Substitutions in an antibody Fv modelled against a Knr4/Smi1-like protein

The starting design is an antibody Fv set against a Knr4/Smi1-like domain-containing protein from Bacillales. All structures and binding outcomes here come from computer modelling, not from experiment.

Target: MDFTKLNIHEKNDNAEELEILEVEKEMGGKLPALYKMILRRMNGFLLDEGVSLYGTEDICERNSTWEVSIYAQGYIAIGDDSGGTVLLMVFEENATTVIGVDAGDMDPLNGVTIAFDIAEWIEKGCQMTY

Starting design: VH: QVQLQQSGPELVRPGVSVKISCKGSGYTFTSGPMHWVKQSHAESLEWIGVISPKSGKTNYNQKFKDKATMTVDISSSTAYLELARLTSEDSAIYYCARRSFEPEVEDYWGQGTLVTVSS VL: DIVMTQTPKFLLVSAGDKVTITCKASQSISKSLTWYQQKPGQSPKLLIYYASKRYTGVPDRFTGSGYGTDFTFTISTVQAEDLAVYFCQQNNSKNTTFGGGTKVEIK

The predicted pose of the binder on its target:
């Protein structure tokens, strides 16, 4: 996976398998396999453009703060744009699509597709559609 | 051209209700949620909540849960804010606002509706 | 709720002066901070998003900076048309919150 197009402001080292497993235990489900692949290379980051991908230290708190389990059942927040858009994936191991939703409503039905494949989204520099 | 046109000023007595309208045009009304914001003083903005026009689903700031009711009428592309049991503390300008998902196109705000609660 | 503490509440300045406004968040909000300008009789207008990025058409004299809890908004050389109230807003939680505002008046 190629990260060279990311304008990284801040990043963490790769996630350990125990950190990933602890997240899955706490959240009661399997994280998307492509998202875990990213975590094993870079355990969360913040781009200069404001796009953030959550790491294992943040994702549980972020999902609680966004109230994802209440307003976007069956989804998990894996990032945001620092501007009121939250990035969701279906909370299933085979999920690949990233959708953006308004942080205030957190409604997947109002979401827009940001990318059909999160790994491709990363490789293209995490562009926020258009 | 996105526009949010709000209903005119309201002068009301304490204890009654008022219903403010916000008509959206220039975009697909159901494509994104509508936010409501209260401005009590020139330096005081508070988020009231948000409504999804597609589902009618709402999320309120806890402070306003017993004060405000948000609804939509999709056929007229209009969002509504109803304020109940008005007191002088409810005197404010009320805005509707809609976000764009485009990075360089941010919030669209209505012109505001002044509500004055007289003694 | 994330509390946004904005200072100062009021500035009376001369044209050409530098204006500095700060917002402090009660917890880290990363870069999730927006600055608005509200001129008399108008609705708020976006100036800066992602803490530091100027919205299209915003003059260079308006700048923002910060990360985490401490954020700064600056007007490098204030002009008469900059008479307004300025607000910060955090977008790091569902319950978005605003700073208390800073009224800028020009002598």
């Amino acid at each position: 996976m190629d990260f060279t197009k990311l304008n990284i402001h801040e990043k963490n080292d790769n996630a350990e398998e125990l950190e990933i497993l602890e997240v899955e235990k706490e959240m009661g489900g399997k994280l998307p396999a492509l998202y875990k692949m990213i975590l094993r290379r870079m355990n969360g980051f913040l781009l200069d453009e404001g796009v953030s991908l959550y790491g294992t230290e943040d994702i549980c708190e972020r999902n609680s703060t966004w109230e994802v389990s209440i307003y976007a059942q069956g989804y998990i927040a894996i990032g945001d744009d620092s501007g009121g858009t939250v990035l969701l994936m279906v909370f299933e191991e085979n999920a690949t699509t990233v959708i953006g939703v308004d942080a205030g409503d957190m409604d997947p039905l109002n979401g827009v597709t940001i990318a059909f494949d999160i790994a491709e989204w990363i490789e293209k520099g995490c562009q926020m559609t258009y | 051209q996105v526009q949010l046109q709000q209903s005119g000023p309201e002068l009301v007595r304490p204890g009654v209700s008022v219903k403010i309208s916000c008509k959206g045009s220039g975009y697909t009304f159901t494509s994104g949620p509508m936010h409501w914001v209260k401005q009590s003083h020139a330096e005081s903005l508070e988020w009231i909540g948000v409504i999804s026009p597609k589902s009618g689903k709402t999320n309120y700031n806890q402070k306003f849960k017993d004060k405000a009711t948000m609804t939509v009428d999709i056929s007229s592309s209009t969002a509504y804010l109803e304020l109940a049991r008005l007191t002088s503390e409810d005197s404010a300008i009320y805005y509707c606002a809609r976000r764009s998902f485009e990075p360089e196109v941010e919030d669209y705000w209505g012109q505001g509706t002044l509500v004055t609660v007289s003694s | 709720d994330i509390v946004m503490t904005q200072t100062p509440k009021f500035l009376l300045v001369s044209a050409g002066d530098k204006v500095t406004i700060t917002c402090k968040a009660s917890q880290s909000i990363s870069k999730s901070l927006t600055w608005y300008q509200q001129k008399p009789g108008q609705s708020p207008k976006l100036l800066i998003y992602y803490a530091s990025k100027r919205y299209t058409g915003v003059p260079d004299r308006f700048t923002g900076s910060g990360y985490g809890t401490d954020f700064t908004f600056t007007i490098s050389t204030v002009q008469a048309e900059d008479l307004a109230v300025y607000f910060c807003q955090q977008n790091n939680s569902k319950n978005t919150t605003f700073g208390g505002g800073t009224k800028v008046e020009i002598k």

Numbering is sequential along each chain. Antibody residues carry VH or VL, and unprefixed residues belong to the target. VH covers an acidic loop bearing Asp102, Asp105 and Asp107. VL lies across Asp81 to Gly84 and Leu46 to Gly50, with CDR-L3 reaching the helical residues Arg62, Trp66 and Tyr71. Each design is compared with the reference, the best so far, beginning with this one.

1. The first substitution is VH P33S in CDR-H1, where proline rests against Asp102 and Asp105. The design is predicted to strengthen binding and becomes the reference. Serine still touches Asp102 and hydrogen-bonds to Asp105 and Asn110, probably suiting this polar patch better than proline, which cannot donate a hydrogen bond.

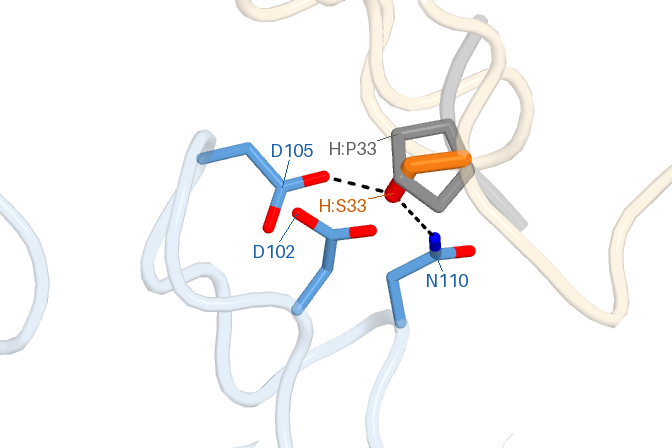
VH P33S beside Asp102, Asp105 and Asn110, with the old side chain gray, the new one orange and target residues blue. Dashes in these pictures mark polar contacts in a single prediction; the text follows the consensus of the predictions, so the two can differ.

2. VH E104R reverses the charge of a CDR-H3 glutamate that has no lasting target contact. It scores below the reference. Arginine finds no partner either, while VH Arg99 loses its packing on Gly84 and VH Phe101 on Val101, suggesting a small disturbance of the loop.

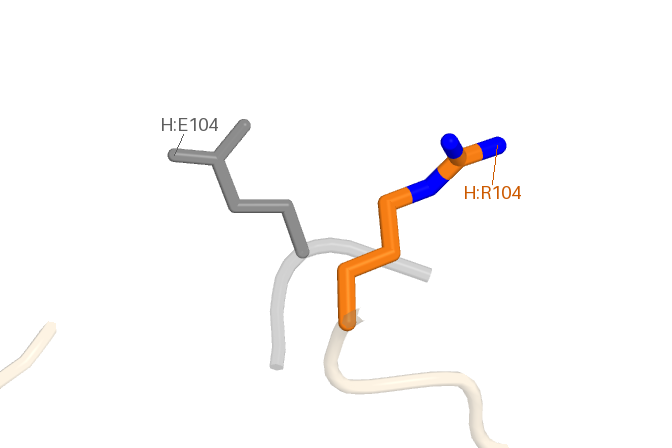
VH E104R, with the earlier binder laid onto the new pose and no target residue near enough to draw.

3. VL K94N replaces a CDR-L3 lysine that lies against Trp66, Glu67 and Tyr71 and hydrogen-bonds to the Gly104 backbone. The result is expected to be a much weaker binder. Its placement is too uncertain to interpret, but short, neutral asparagine plausibly lacks the necessary reach and charge.

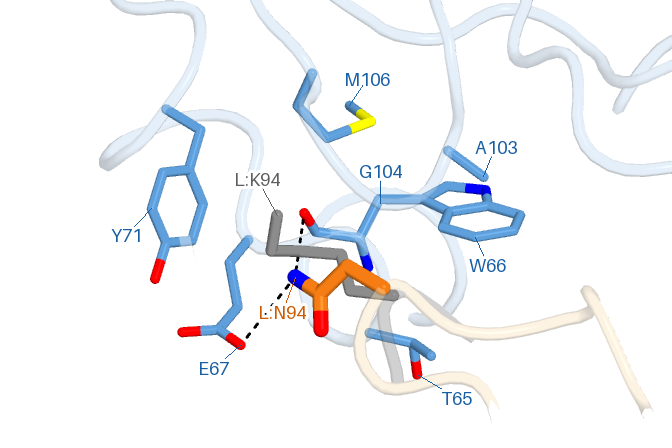
VL K94N with nearby target residues, including Trp66, Glu67, Tyr71 and Gly104.

4. This design combines VH V105F with VL Y50V, N91R and N92Y. VH Val105 makes no regular contact, VL Tyr50 covers Glu49, Gly50 and Asp81 to Gly83, VL Asn91 touches Gly83 and Gly84, and the VL Asn92 backbone bonds to Arg62. It scores above the reference, and all four substitutions carry forward. VH Phe105 packs on Gly83, VL Arg91 hydrogen-bonds to that glycine's backbone, VL Tyr92 adds packing and a hydrogen bond with Arg62, and VL Val50 touches only Ser82. Glycine leaves backbone accessible, which may reward longer side chains, though individual credit cannot be assigned.

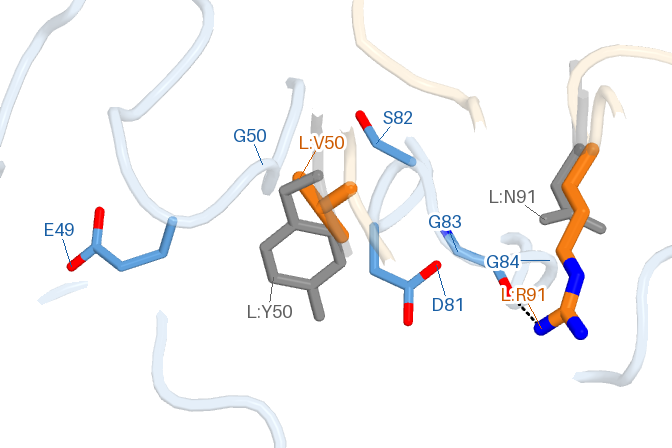
VL Y50V and N91R beside Glu49, Gly50 and Asp81 to Gly84.

5. VH S33D replaces the serine bonded to Asp105 and Asn110, while VL V50P replaces the valine on Ser82. Predicted binding is about unchanged, so the reference stands. VH Asp33 gives up those bonds and sits near the like charges of Asp102 and Asp105. VL Pro50 shifts to Glu49 and Gly50, and VL Tyr49 engages Asp81 and Ser82, perhaps compensating.

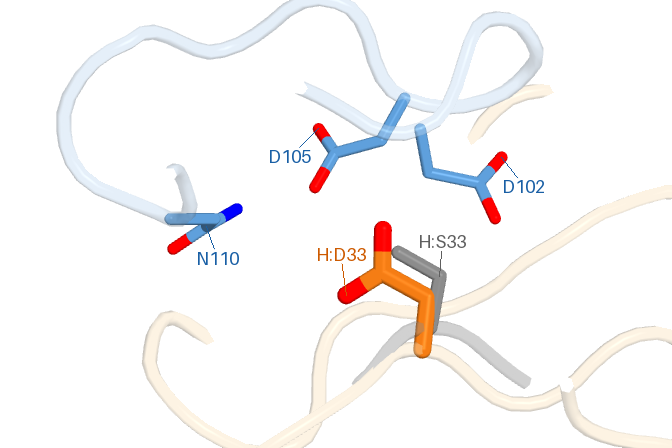
VH S33D beside Asp102, Asp105 and Asn110.

6. VL V50F enlarges the residue on Ser82, and VL S93D changes one that grazes Thr65 and Trp66. The pair is predicted to weaken binding. Phenylalanine spreads over Leu46 to Gly50 as well as Ser82, while aspartate remains peripheral. VL Lys31 loses Leu46 and VL Arg91 loses Gly84, so the ring may displace its neighbours; the added negative charge could also be responsible.

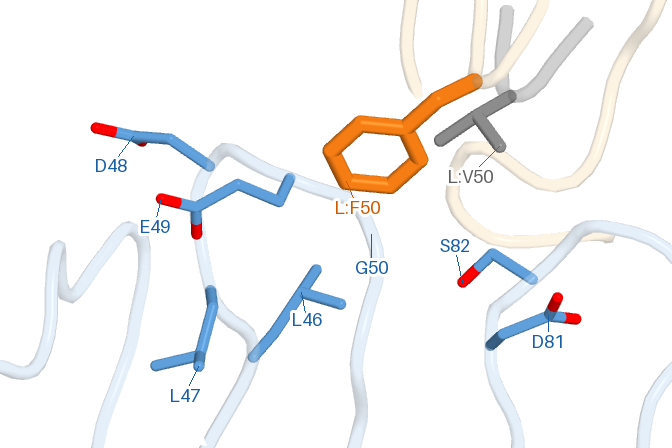
VL V50F beside Leu46 to Gly50, Asp81 and Ser82.

7. VH P103G removes a proline that brushes Thr129, and VL S32T adds a methyl group to a serine resting on Ser82. The design scores below the reference. Both positions keep their contacts, but VH Arg99 trades its Asp102 salt bridge for a hydrogen bond to the Gly83 backbone. A looser CDR-H3 is one possible cause.

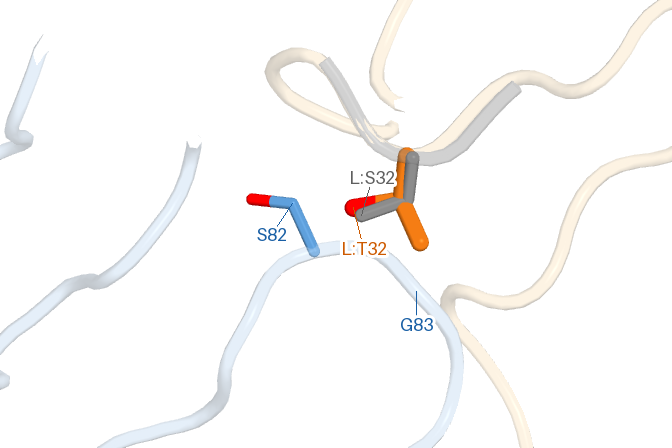
VL S32T beside Ser82 and Gly83.

8. VH S33R lengthens the residue facing Asp102, Asp105 and Asn110, and VL K53N shortens a lysine lying against Glu49. This design scores level with the reference and is not kept. VH Arg33 forms a salt bridge with Asp105 and bonds to the Asn110 backbone, but VH Arg99 switches from Asp102 to Asp81, and VL Asn53 hardly reaches the target. Gains and losses seem to cancel.

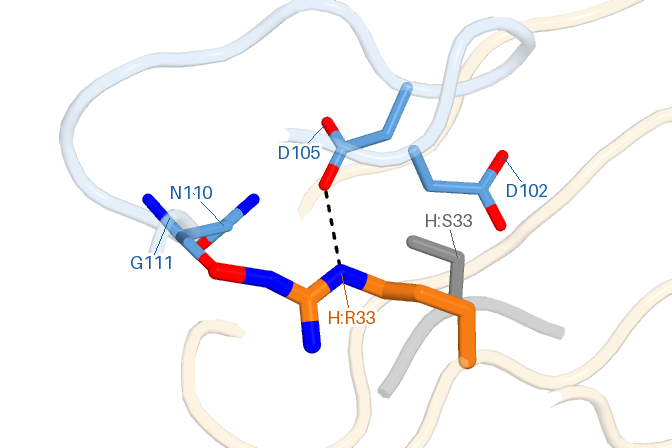
VH S33R beside Asp102, Asp105, Asn110 and Gly111.

9. VH V50Y replaces a CDR-H2 valine packed on Gly104 and Asp105, and VH R99T replaces the arginine paired with Asp102. Together they are predicted to weaken binding greatly. Tyrosine touches only Gly104, and threonine scarcely reaches Asp102, which also loses contact with VH Ser33 and VH His35. Crowding, the lost charge or both probably unsettle the hold on the acidic loop.

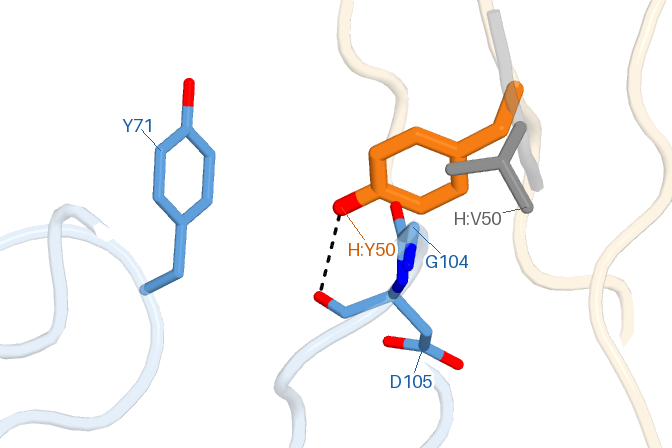
VH V50Y beside Tyr71, Gly104 and Asp105.

10. Here VH N59H and R99M join VL R91K and S93T. Beforehand, VH Asn59 touches Tyr71 and bonds to the Gly104 backbone, VH Arg99 pairs with Asp102, VL Arg91 bonds to Gly83, and VL Ser93 skims Thr65 and Trp66. A weaker binder is expected. VH His59 bonds to Tyr71 instead, VH Met99 has no stable contact, VL Lys91 packs without bonding, and VL Thr93 touches Thr65. The lost polar anchors likely outweigh the gains.

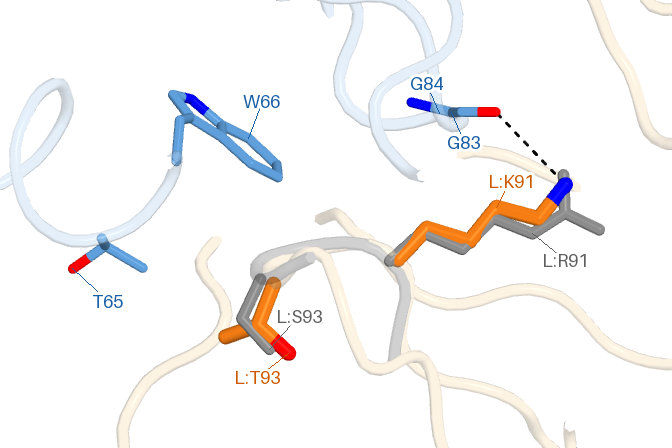
VL R91K and S93T with Thr65, Trp66, Gly83 and Gly84.

11. VH N59D alone changes the amide that touches Tyr71 and bonds to Gly104. It is predicted to weaken binding. Aspartate hydrogen-bonds to Tyr71 but loses Gly104, and VH Ser33 slips from Asp102 and Asn110. A carboxylate cannot donate to a backbone carbonyl, which may explain the cost.

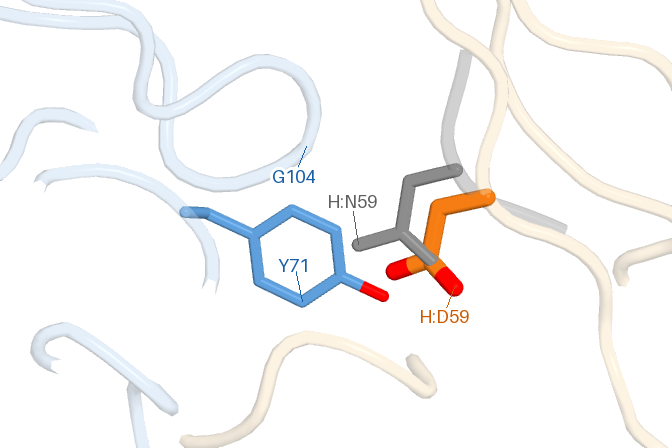
VH N59D beside Tyr71 and Gly104.

12. VH S33P and VL R91N restore two starting residues, replacing the serine bonded to Asp105 and Asn110 and the arginine bonded to Gly83. The design scores below the reference. Both replacements merely pack, and VH Arg99 loses its Asp102 salt bridge. This agrees with design 1, although the share due to VL position 91 is not isolated.

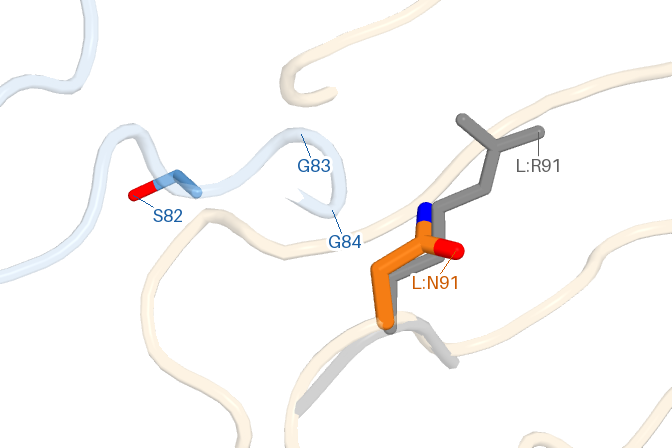
VL R91N beside Ser82, Gly83 and Gly84.

13. VH F101P replaces a ring packed on Thr85, Gly100 and Val112, and VH E104R again replaces the unengaged glutamate. The design is expected to be a stronger binder and becomes the reference. Proline keeps those contacts and adds Val101. Arginine now forms a salt bridge with Asp81, packs along Met128 to Tyr130 and makes a backbone hydrogen bond with Thr129. Since it found nothing in design 2, proline or the intervening substitutions probably reposition the loop.

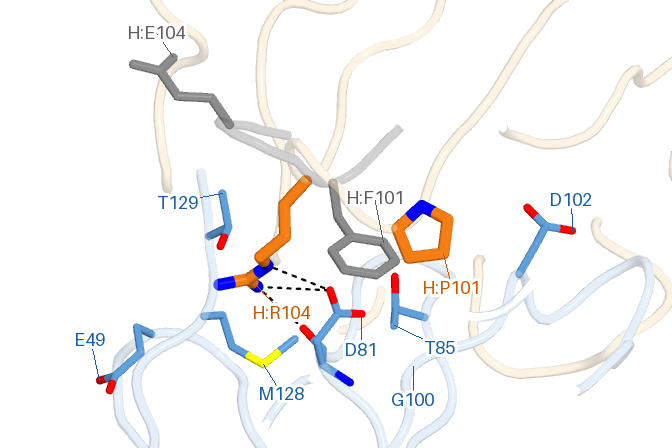
VH F101P and E104R with target residues including Asp81, Thr85, Gly100, Met128 and Thr129.

14. VH F105V shrinks a residue now touching Gly83 and Tyr130, and VL R91L replaces the arginine on Gly83 and Gly84. Predicted binding weakens. Valine falls out of contact, leucine packs on Gly83 without a hydrogen bond, and VH Arg104 loses its bond to the Asp81 backbone. This glycine-rich turn seems to favor reach and polar bonding, though the two effects cannot be separated.

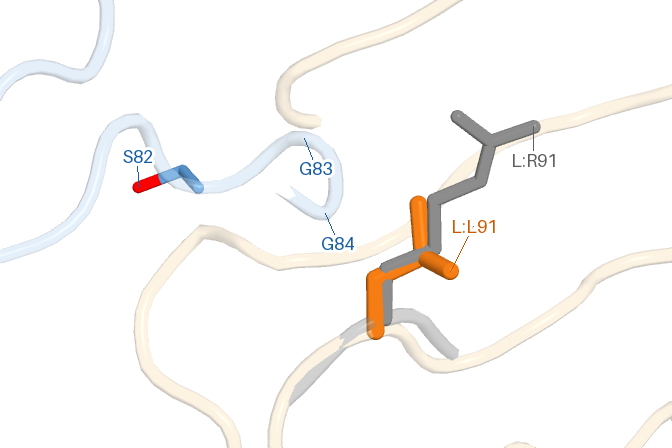
VL R91L beside Ser82, Gly83 and Gly84.

15. VL V50Y restores tyrosine where valine touches Gly50 and Ser82, and VL K53S replaces a lysine at the fringe of Asp48 and Glu49. The design scores far below the reference. Tyrosine adds packing and a hydrogen bond to the Glu49 backbone, while serine loses touch. The contacts do not explain so large a drop, although design 6 also placed a ring here and fell.

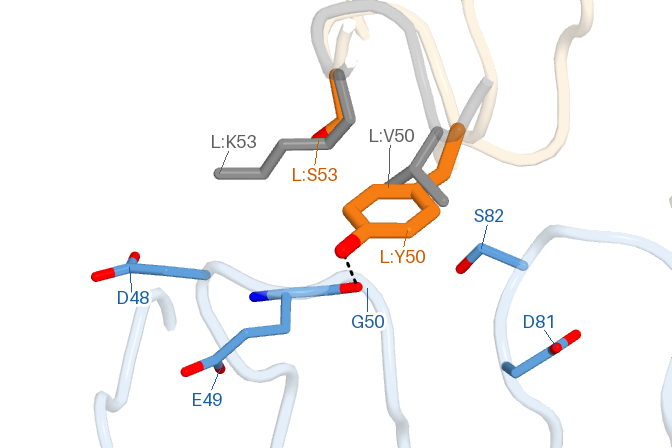
VL V50Y and K53S with Asp48, Glu49, Gly50, Asp81 and Ser82.

16. VH R104Y replaces the arginine engaging Asp81 and Met128 to Tyr130, and VH D107E lengthens a residue with no persistent target contact. The pair is predicted to strengthen binding and is kept. Tyrosine hydrogen-bonds to Asp81 and packs on Met128 and Thr129. VH Glu107 stays out of contact, while VH Lys57 gains a salt bridge to the target's Asp107. A hydroxyl-bearing ring may suit this mixed surface, but an indirect effect of the glutamate remains possible.

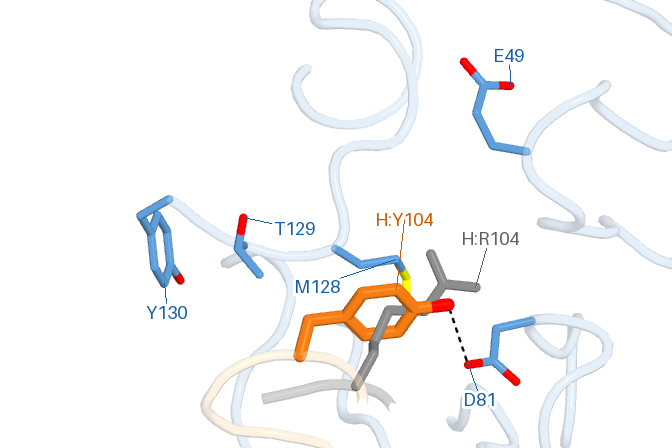
VH R104Y with Glu49, Asp81, Met128, Thr129 and Tyr130.

Design 16 is the best overall, with a confidently modelled interface, and is expected to be a much stronger binder than the start. It carries VH P33S, F101P, E104Y, V105F and D107E, with VL Y50V, N91R and N92Y.

Final design: VH: QVQLQQSGPELVRPGVSVKISCKGSGYTFTSGSMHWVKQSHAESLEWIGVISPKSGKTNYNQKFKDKATMTVDISSSTAYLELARLTSEDSAIYYCARRSPEPYFEEYWGQGTLVTVSS VL: DIVMTQTPKFLLVSAGDKVTITCKASQSISKSLTWYQQKPGQSPKLLIYVASKRYTGVPDRFTGSGYGTDFTFTISTVQAEDLAVYFCQQRYSKNTTFGGGTKVEIK

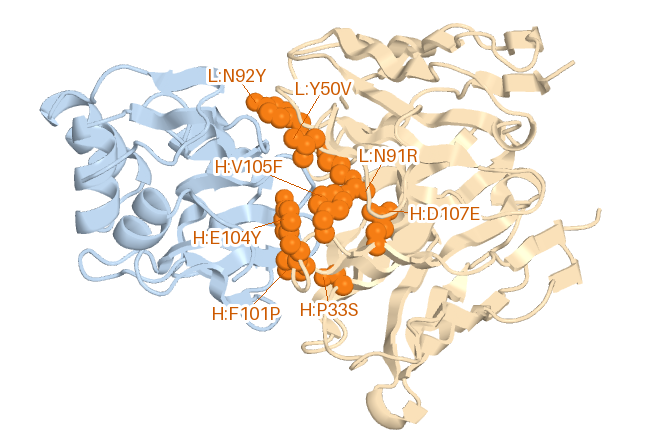
The final complex, with the target pale blue, the binder pale orange and side chains that differ from the start as orange spheres.

The predictions favor hydrogen-bond donors and positive charge around the acidic loop: VH Ser33, His35 and Arg99 at Asp102 and Asp105, VH Asn59 at Gly104, and VH Ser52, Ser55 and Lys57 at Asp107. They also favor the long, basic VL Lys94 near Glu67. Single substitutions directly support VH Ser33, VH Asn59 and VL Lys94.

Combined substitutions suggest VL Arg91 and VH Phe105 against Gly83, VL Tyr92 on Arg62, and VH Pro101 with VH Tyr104 reaching Asp81 and Met128. Compact side chains appear preferable at position 50 of both chains. The changes to avoid are aromatic rings at those two positions, shortening VL Lys94, making VH Asn59 acidic and removing the charge of VH Arg99. Extra contacts or charge alone do not ensure better predicted binding.